Design review of a minibinder against the ferric uptake regulation protein

The target is the ferric uptake regulation protein from Saccharospirillum, a member of a family of bacterial regulators of iron uptake. Its sequence is: MTKADDAILAKAYEHCQSMGERLTPKRERLLALLLEANEPKSAYDLIADHESRYGEAPPAMSVYRMLNFLVDAGLVHKLATTNQFMACSHIACEHAHQVPQFLICDECHAVEEVGMPRRLLEQLQASAREVGFDMGNQQLEVHGRCRRCNDRKRPGLN

The starting design is a minibinder of 66 residues: GEEEKVVYPPDAKDEKGKYASLTVVSPDDALDKKESEKIAEKLAEKLYEILKKFGIKRVIVIIRRN

In silico complex, binder last:
């Protein structure tokens, strides 16, 4: 875990306090594992990582409860198509929260978090309003092939 | 939580190629299953129409109720 990760954890602690919540040591350890991972992790992966890093495997139900807390606090994103979790890339930012878009490579499984394009969001909101629905929190996951994997498949004309 | 899922186009569950999933958490806790399915269908059709020109073959819309 890097010194940059330590700064992010400090911001996460302050964020939880501002919500009237506590980033307990167990919650912090789980967030730290996700920051260190650089890739999405399942709850089962995190149980194993926790045992490897901290010497104990937490009960699965405890891990899910802590992950739900971290997601609700905006510190972690859950990927609906894979049931994996990743640390929010904007924990240290004070910018307005963008609606997240995740670009998922089906070959190497790399995930990139970006903001949903404004025009796309506006079109979806307009469509929802036609049926009387105001959209709440949203998340878009797009499955395809990343540039690196795509470059590997194009050594010639194809 | 309660979730309604819609795949669009309905006959495109078969997979191959790029796809997208949109998850929306409903702020209205009075939203019932029928209303959620209607909203999901509308959003899925719209999302597919927008994304199909970028090679997206199917979309999945999930409305998660509080």

The site consists mainly of a target strand running from G136 to G144, a helix bearing L120, L124 and V131, and the connecting loop, which includes F133, D134 and M135. The binder's second strand pairs with the target strand, and its helix lies against the target helix. All structures and binding effects described here are computed, and none is measured in a laboratory.

The first trial makes L22H+L31M in the starting design. Binder L22 rests against target L140, and binder L31, in a loop, against target F133. Scoring the pair suggests much poorer binding, and the starting design remains the working design. The variant has no reliable placement on the target. A polar histidine may suit L140 poorly, though its effect cannot be separated from that of L31M.

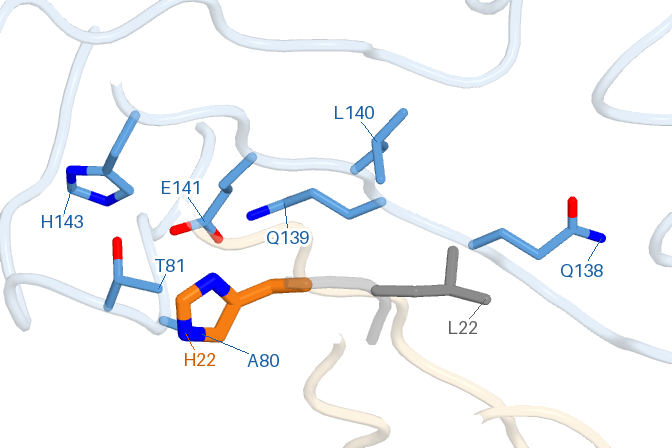
L22H is laid onto the earlier pose near target Q138, Q139 and L140, with the old side chain gray, the new one orange and target residues blue. In every panel, a dashed line is a polar contact in that particular model; the description keeps to bonds found in a majority of the models.

The next trial is S21D+K42N. Binder S21 makes a backbone hydrogen bond with target E141, while binder K42 touches S127, E130 and V131 on the target and forms a salt bridge with E130. In the prediction, the pair appears to impair binding severely, and it is dropped. No dependable complex emerges. Aspartate may repel E141, and asparagine cannot keep the salt bridge.

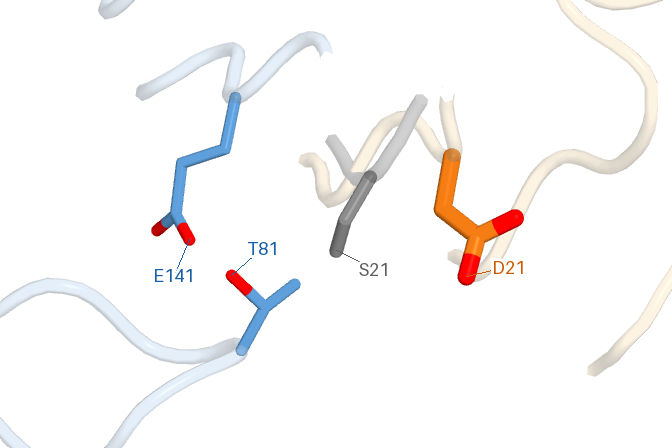
S21D is overlaid on the earlier pose beside target T81 and E141.

P27R+I56Y changes two binder loop residues: P27 contacts target F133 and G136, and I56 only grazes target V142. The predicted effect on binding is strongly unfavorable, so the working design stands. With no trustworthy bound arrangement, there are no contacts to explain the loss or assign it to either substitution.

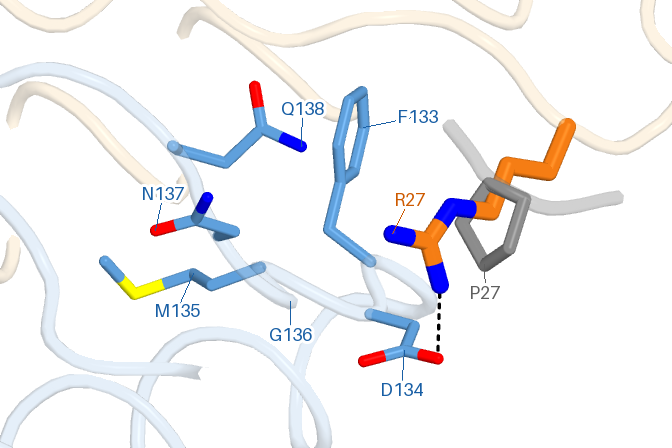
P27R is shown with the target stretch from F133 to Q138.

P27K+I50L replaces the same proline along with binder I50, a helix residue that meets target L120 and Q123. The pair probably leaves the binder holding the target more tightly, as modelled, and it enters the working design. K27 forms a salt bridge with target D134 and still touches G136, while L50 keeps both of the isoleucine's partners. Binder K42 loses target S127, and binder L43 loses target L124. The new charge pair or a better fit of leucine could account for the gain.

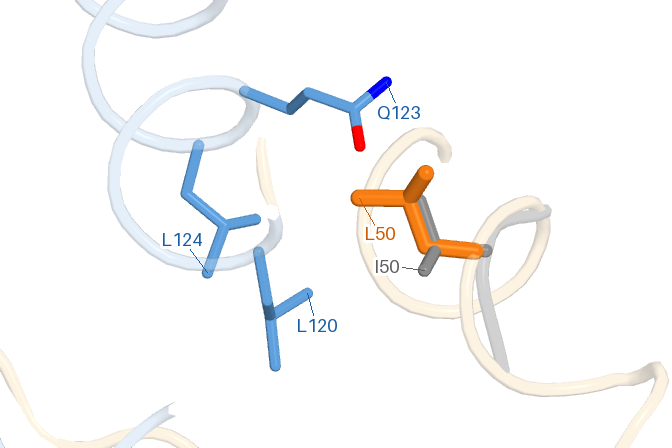
I50L is shown with target L120, Q123 and L124.

In S26E+F54E, the original binder S26 lies against target F133, and F54, in a loop, has no lasting target contact. With this variant, binding is expected to stay about level with the working design, and it is not kept. E26 still meets F133, and E54 likewise finds no steady partner. Binder L43 gains target M135 as binder K27 loses target G136, so the interface seems to change little overall.

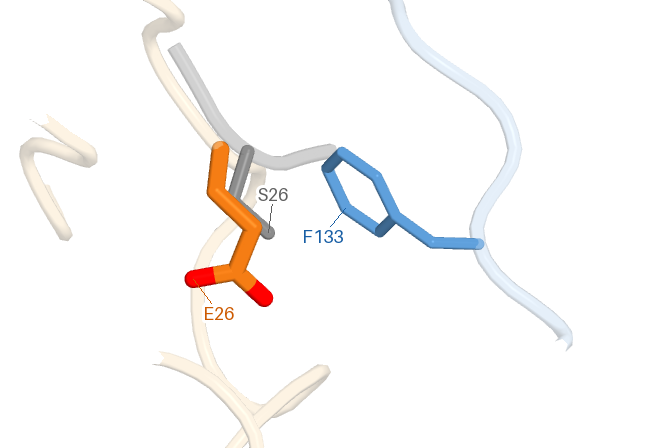
S26E is shown beside target F133.

S21V+V25E alters two binder strand residues. S21 pairs through its backbone with target E141, and V25 both pairs with and rests against target N137. Scoring suggests better binding, and both substitutions are carried forward. V21 keeps its hydrogen bond and adds contact with target T81, while the E25 backbone bonds to G136 as well as N137. Nearby, binder K27 gains a backbone bond to target D134 and contact with M135, although binder A20 and L47 lose target V142 and L140, respectively. Valine's preference for strands and the longer pairing may both help.

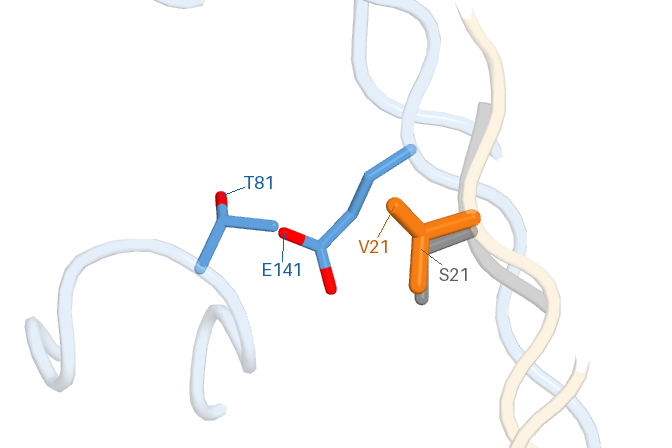
S21V is shown with target T81 and E141.

S26Y+K27F follows. Binder S26 touches target F133, and K27 runs along target D134, M135 and G136. The pair appears to weaken predicted binding greatly and is set aside. Y26 still contacts F133, but F27 merely brushes N137 and has none of the lysine's contacts. Two adjacent aromatic rings may be hard to accommodate beside this target loop.

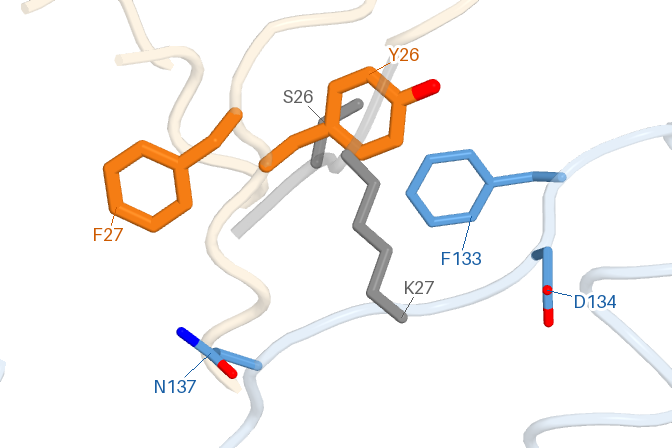
S26Y+K27F is shown near target F133, D134 and N137, with the old binder laid onto the new pose.

L22Q+E25P replaces the binder leucine against target L140 and the glutamate whose backbone bonds to target G136 and N137. The computed effect on binding is very unfavorable, and neither substitution is retained. The binder finds no convincing position. Proline lacks the amide hydrogen used in strand pairing, and glutamine puts a polar group against a leucine, so either could be responsible.

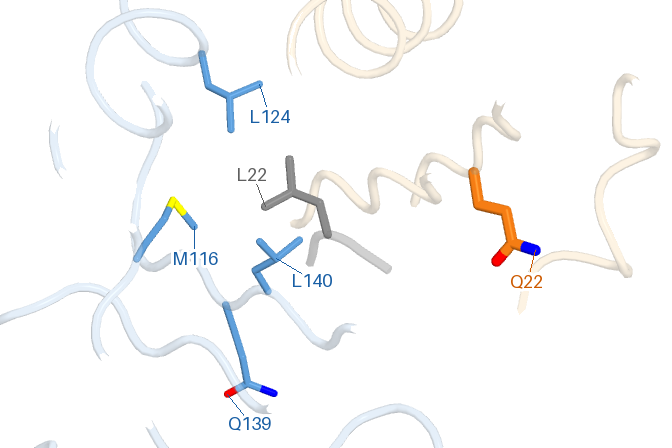
L22Q is overlaid on the earlier pose near target M116, L124, Q139 and L140.

The next trial is Y19F+V21P. Binder Y19 lies against target H143, with a backbone hydrogen bond and a further hydrogen bond to it, while V21 touches target T81 and pairs with E141. The pair is predicted to leave the binder far less tightly bound, and it is discarded. No reliable complex is obtained. Proline probably interrupts the strand pairing, and the loss of the tyrosine hydroxyl may add to the cost.

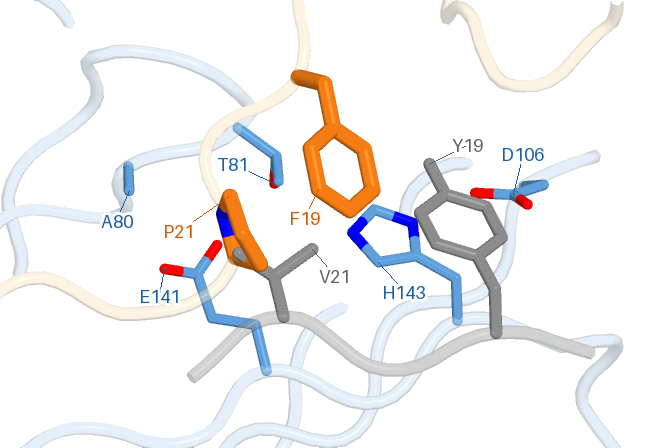
Y19F+V21P is laid onto the earlier pose near target T81, D106, E141 and H143.

V21R+K46F changes the binder valine beside target T81 and E141, together with the helix lysine that touches target S127. Binding is expected to fall sharply relative to the working design, which is unchanged. The variant's placement is too uncertain to supply an explanation. Arginine might be too large here despite the nearby acid, or phenylalanine might be poorly suited to a spot beside serine.

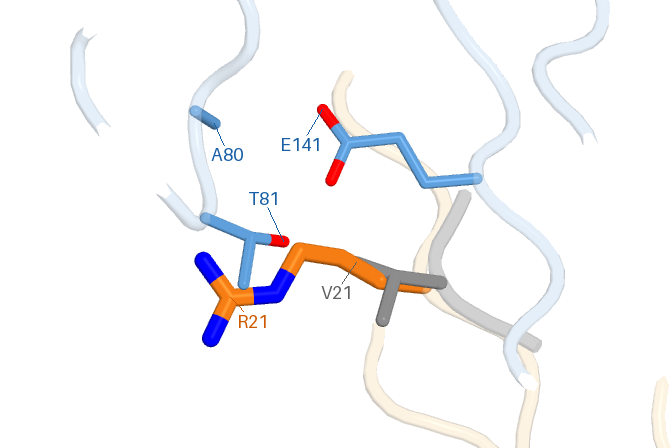
V21R is shown with target A80, T81 and E141.

L22A+E25R again changes the binder residues that meet target L140 and pair with G136 and N137. Scoring suggests much poorer binding, and the variant is dropped. A22 hardly reaches target M135, Q139 and L140. R25 forms a salt bridge with target D72 and moves its backbone bond to D134, which binder K27 no longer bonds to. Binder K46 also gains a salt bridge with target E130, but the new charge pairs seem not to offset thinner packing and altered strand pairing.

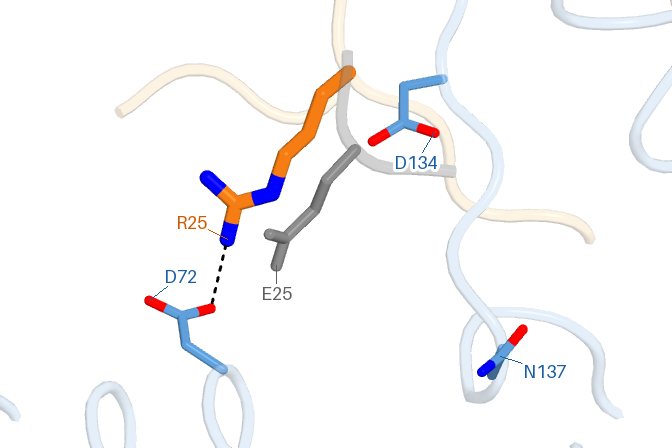
E25R is shown with target D72, D134 and N137.

E25L+I63R replaces the same glutamate and binder I63, which reaches target F133 from the third strand. The pair appears to impair modelled binding badly and is not adopted. L25 bonds to N137 but not G136, and R63 has no stable target contact. Binder V24 loses target M135, and K27 loses target D134. Shorter pairing and less hydrophobic cover for F133 are both plausible causes.

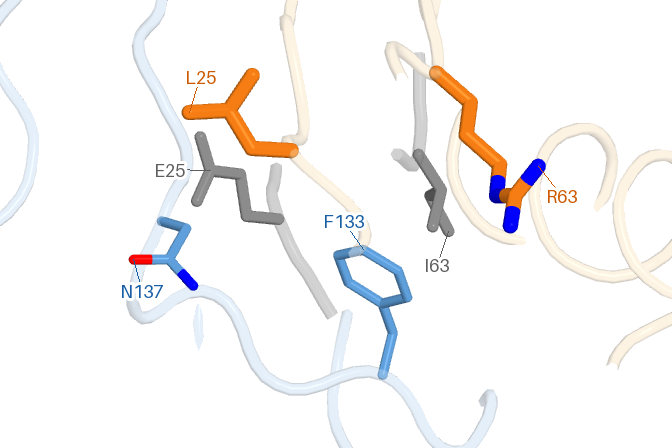
E25L+I63R is shown with target F133 and N137.

E25D+K27P shortens the binder acid paired with target G136 and N137, and restores proline where lysine contacts target D134 through G136. The predicted effect on binding is roughly neutral, so the working design stays. D25 keeps both backbone bonds and rests against N137, whereas P27 only skims the target loop. Binder L43 and I63 also lose target F133. Unless aspartate compensates, the lysine's contacts seem dispensable in this design.

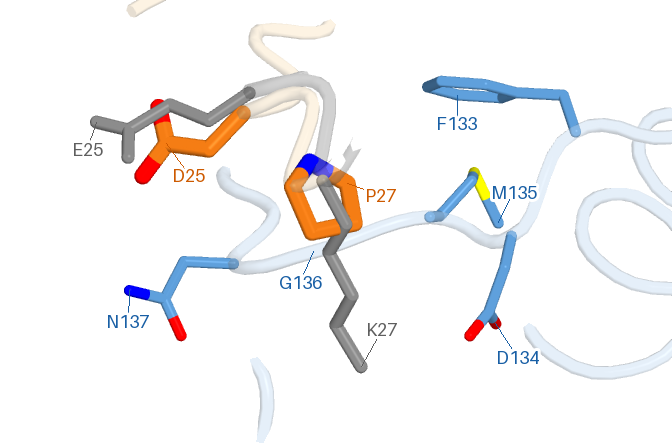
E25D+K27P is shown along target F133 to N137.

In L22N+L50I, the original binder leucines contact target L140 from the strand and target L120 and Q123 from the helix. The pair probably leaves the binder much more loosely bound, by the computation, and it is rejected. No credible bound arrangement results. Isoleucine at position 50 is compatible with the starting complex, so suspicion falls mainly on the small, polar asparagine.

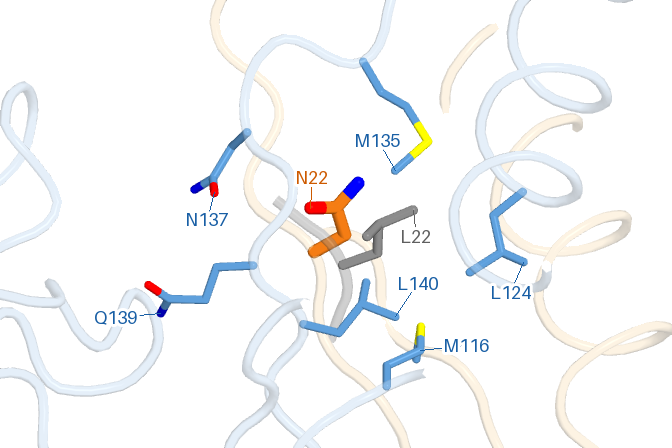
L22N is shown near target M116, L124, M135 and L140.

E25V+K46R restores valine where the binder pairs with target G136 and N137, and replaces the lysine against target S127. Binding is expected to decrease relative to the working design, and the pair is not kept. R46 still touches S127, but V25 bonds only to N137, and binder K27 loses target D134. As with leucine at position 25, the missing G136 bond is a likely contributor.

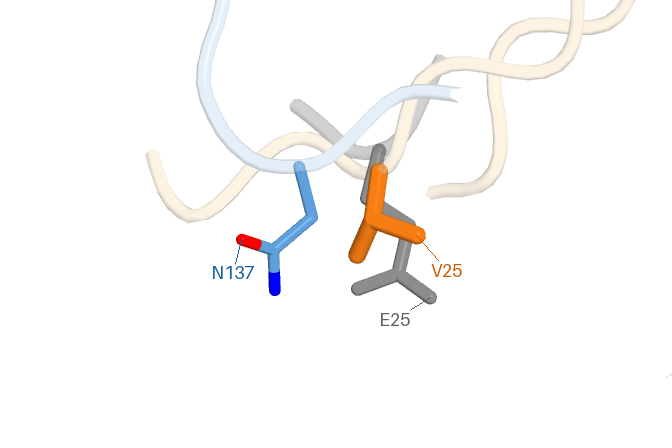
E25V is shown beside target N137.

E25D+L31F combines the shorter acid at that strand position with a change to the binder leucine against target F133. Scoring suggests essentially unchanged binding, and the working design stands. D25 bonds to and touches both G136 and N137, and F31 keeps the F133 contact. Binder L43 loses F133, and K27 loses its backbone bond to target D134. This supports the inference that the G136 bond matters more than the D134 bond.

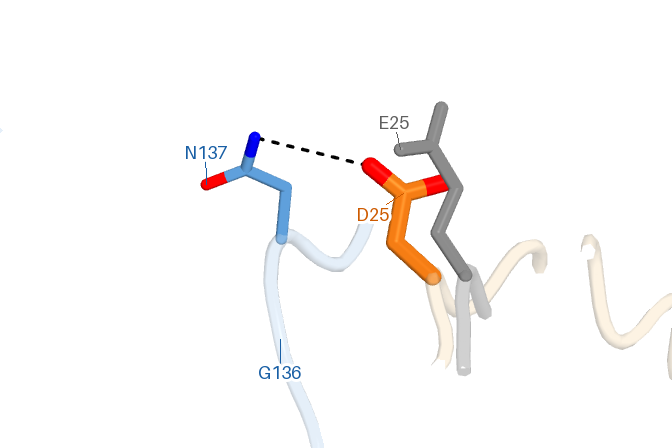
E25D is shown with target G136 and N137.

Y19Q+K27M replaces the binder tyrosine on target H143 and the lysine along target D134 to G136. The pair appears to have little effect on predicted binding and is not carried forward. Q19 keeps the backbone bond and contact with H143 but lacks the additional hydrogen bond. M27 keeps the D134 backbone bond and touches D134 and G136. Neither the ring nor the positive charge seems essential, although new contacts from binder K16 and G17 to target D106 may mask a cost.

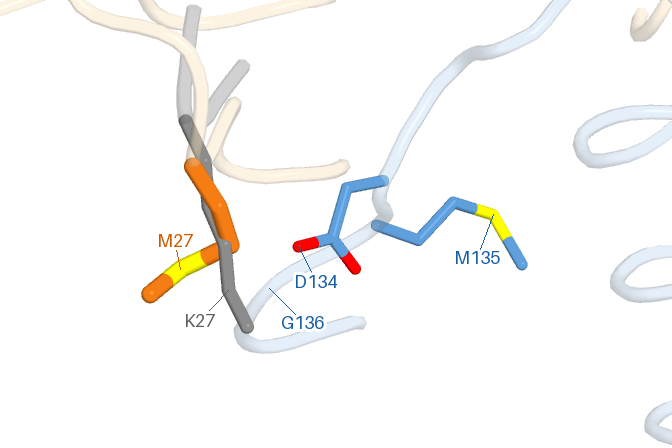
K27M is shown with target D134, M135 and G136.

L22W+T23I changes neighbors on the binder strand, where L22 touches target L140 and T23 pairs through its backbone with target Q139. The computed effect on binding is favorable, and both substitutions join the working design. W22 reaches target L124, M135, Q138 and L140 and makes a hydrogen bond to Q138. I23 keeps the pairing and lies against target A80, Q139 and E141. The binder helix gains contacts with target L120 and L124, while binder K42 loses its salt bridge with target E130. Fuller packing on both faces of the strand probably explains the gain, though neither substitution is tested alone.

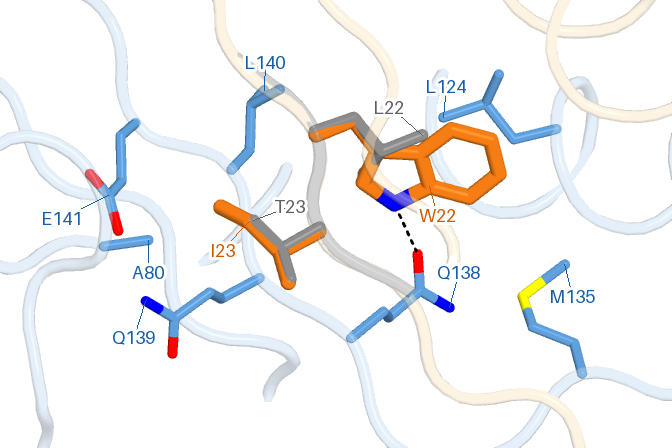
L22W+T23I is shown with target A80, L124, M135 and Q138 to E141.

The best design overall carries S21V+L22W+T23I+V25E+P27K+I50L. It is predicted to bind far better than the starting design, with a confidently modelled interface. Its sequence is: GEEEKVVYPPDAKDEKGKYAVWIVESKDDALDKKESEKIAEKLAEKLYELLKKFGIKRVIVIIRRN

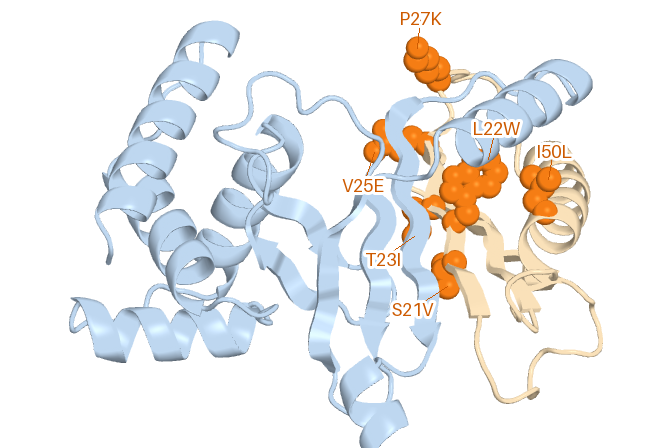
The whole final complex is shown with the target pale blue, the binder pale orange and the side chains that differ from the start as orange spheres.

The predictions favor a binder strand whose positions 19, 21, 23 and 25 pair with target H143, E141, Q139, N137 and G136. Because every trial changes two residues, the side-chain preferences are inferences. They point to valine at binder position 21, a large hydrophobic residue such as tryptophan at 22, isoleucine at 23, and either glutamate or aspartate at 25. In the best model, binder V24, L31, I39, L43 and I63 surround target F133, while binder L47, L50 and L51 cover target L120 and L124.

There appears to be room in the binder for glutamine at 19, glutamate at 26, methionine or proline at 27 and phenylalanine at 31, and the salt bridge to target E130 is not required. The predictions disfavor variants with proline at 21 or 25, aspartate or arginine at 21, small or polar residues at 22, valine, leucine or arginine at 25, or aromatic rings at both 26 and 27. Overall, they favor unbroken strand pairing with ample hydrophobic packing on each side.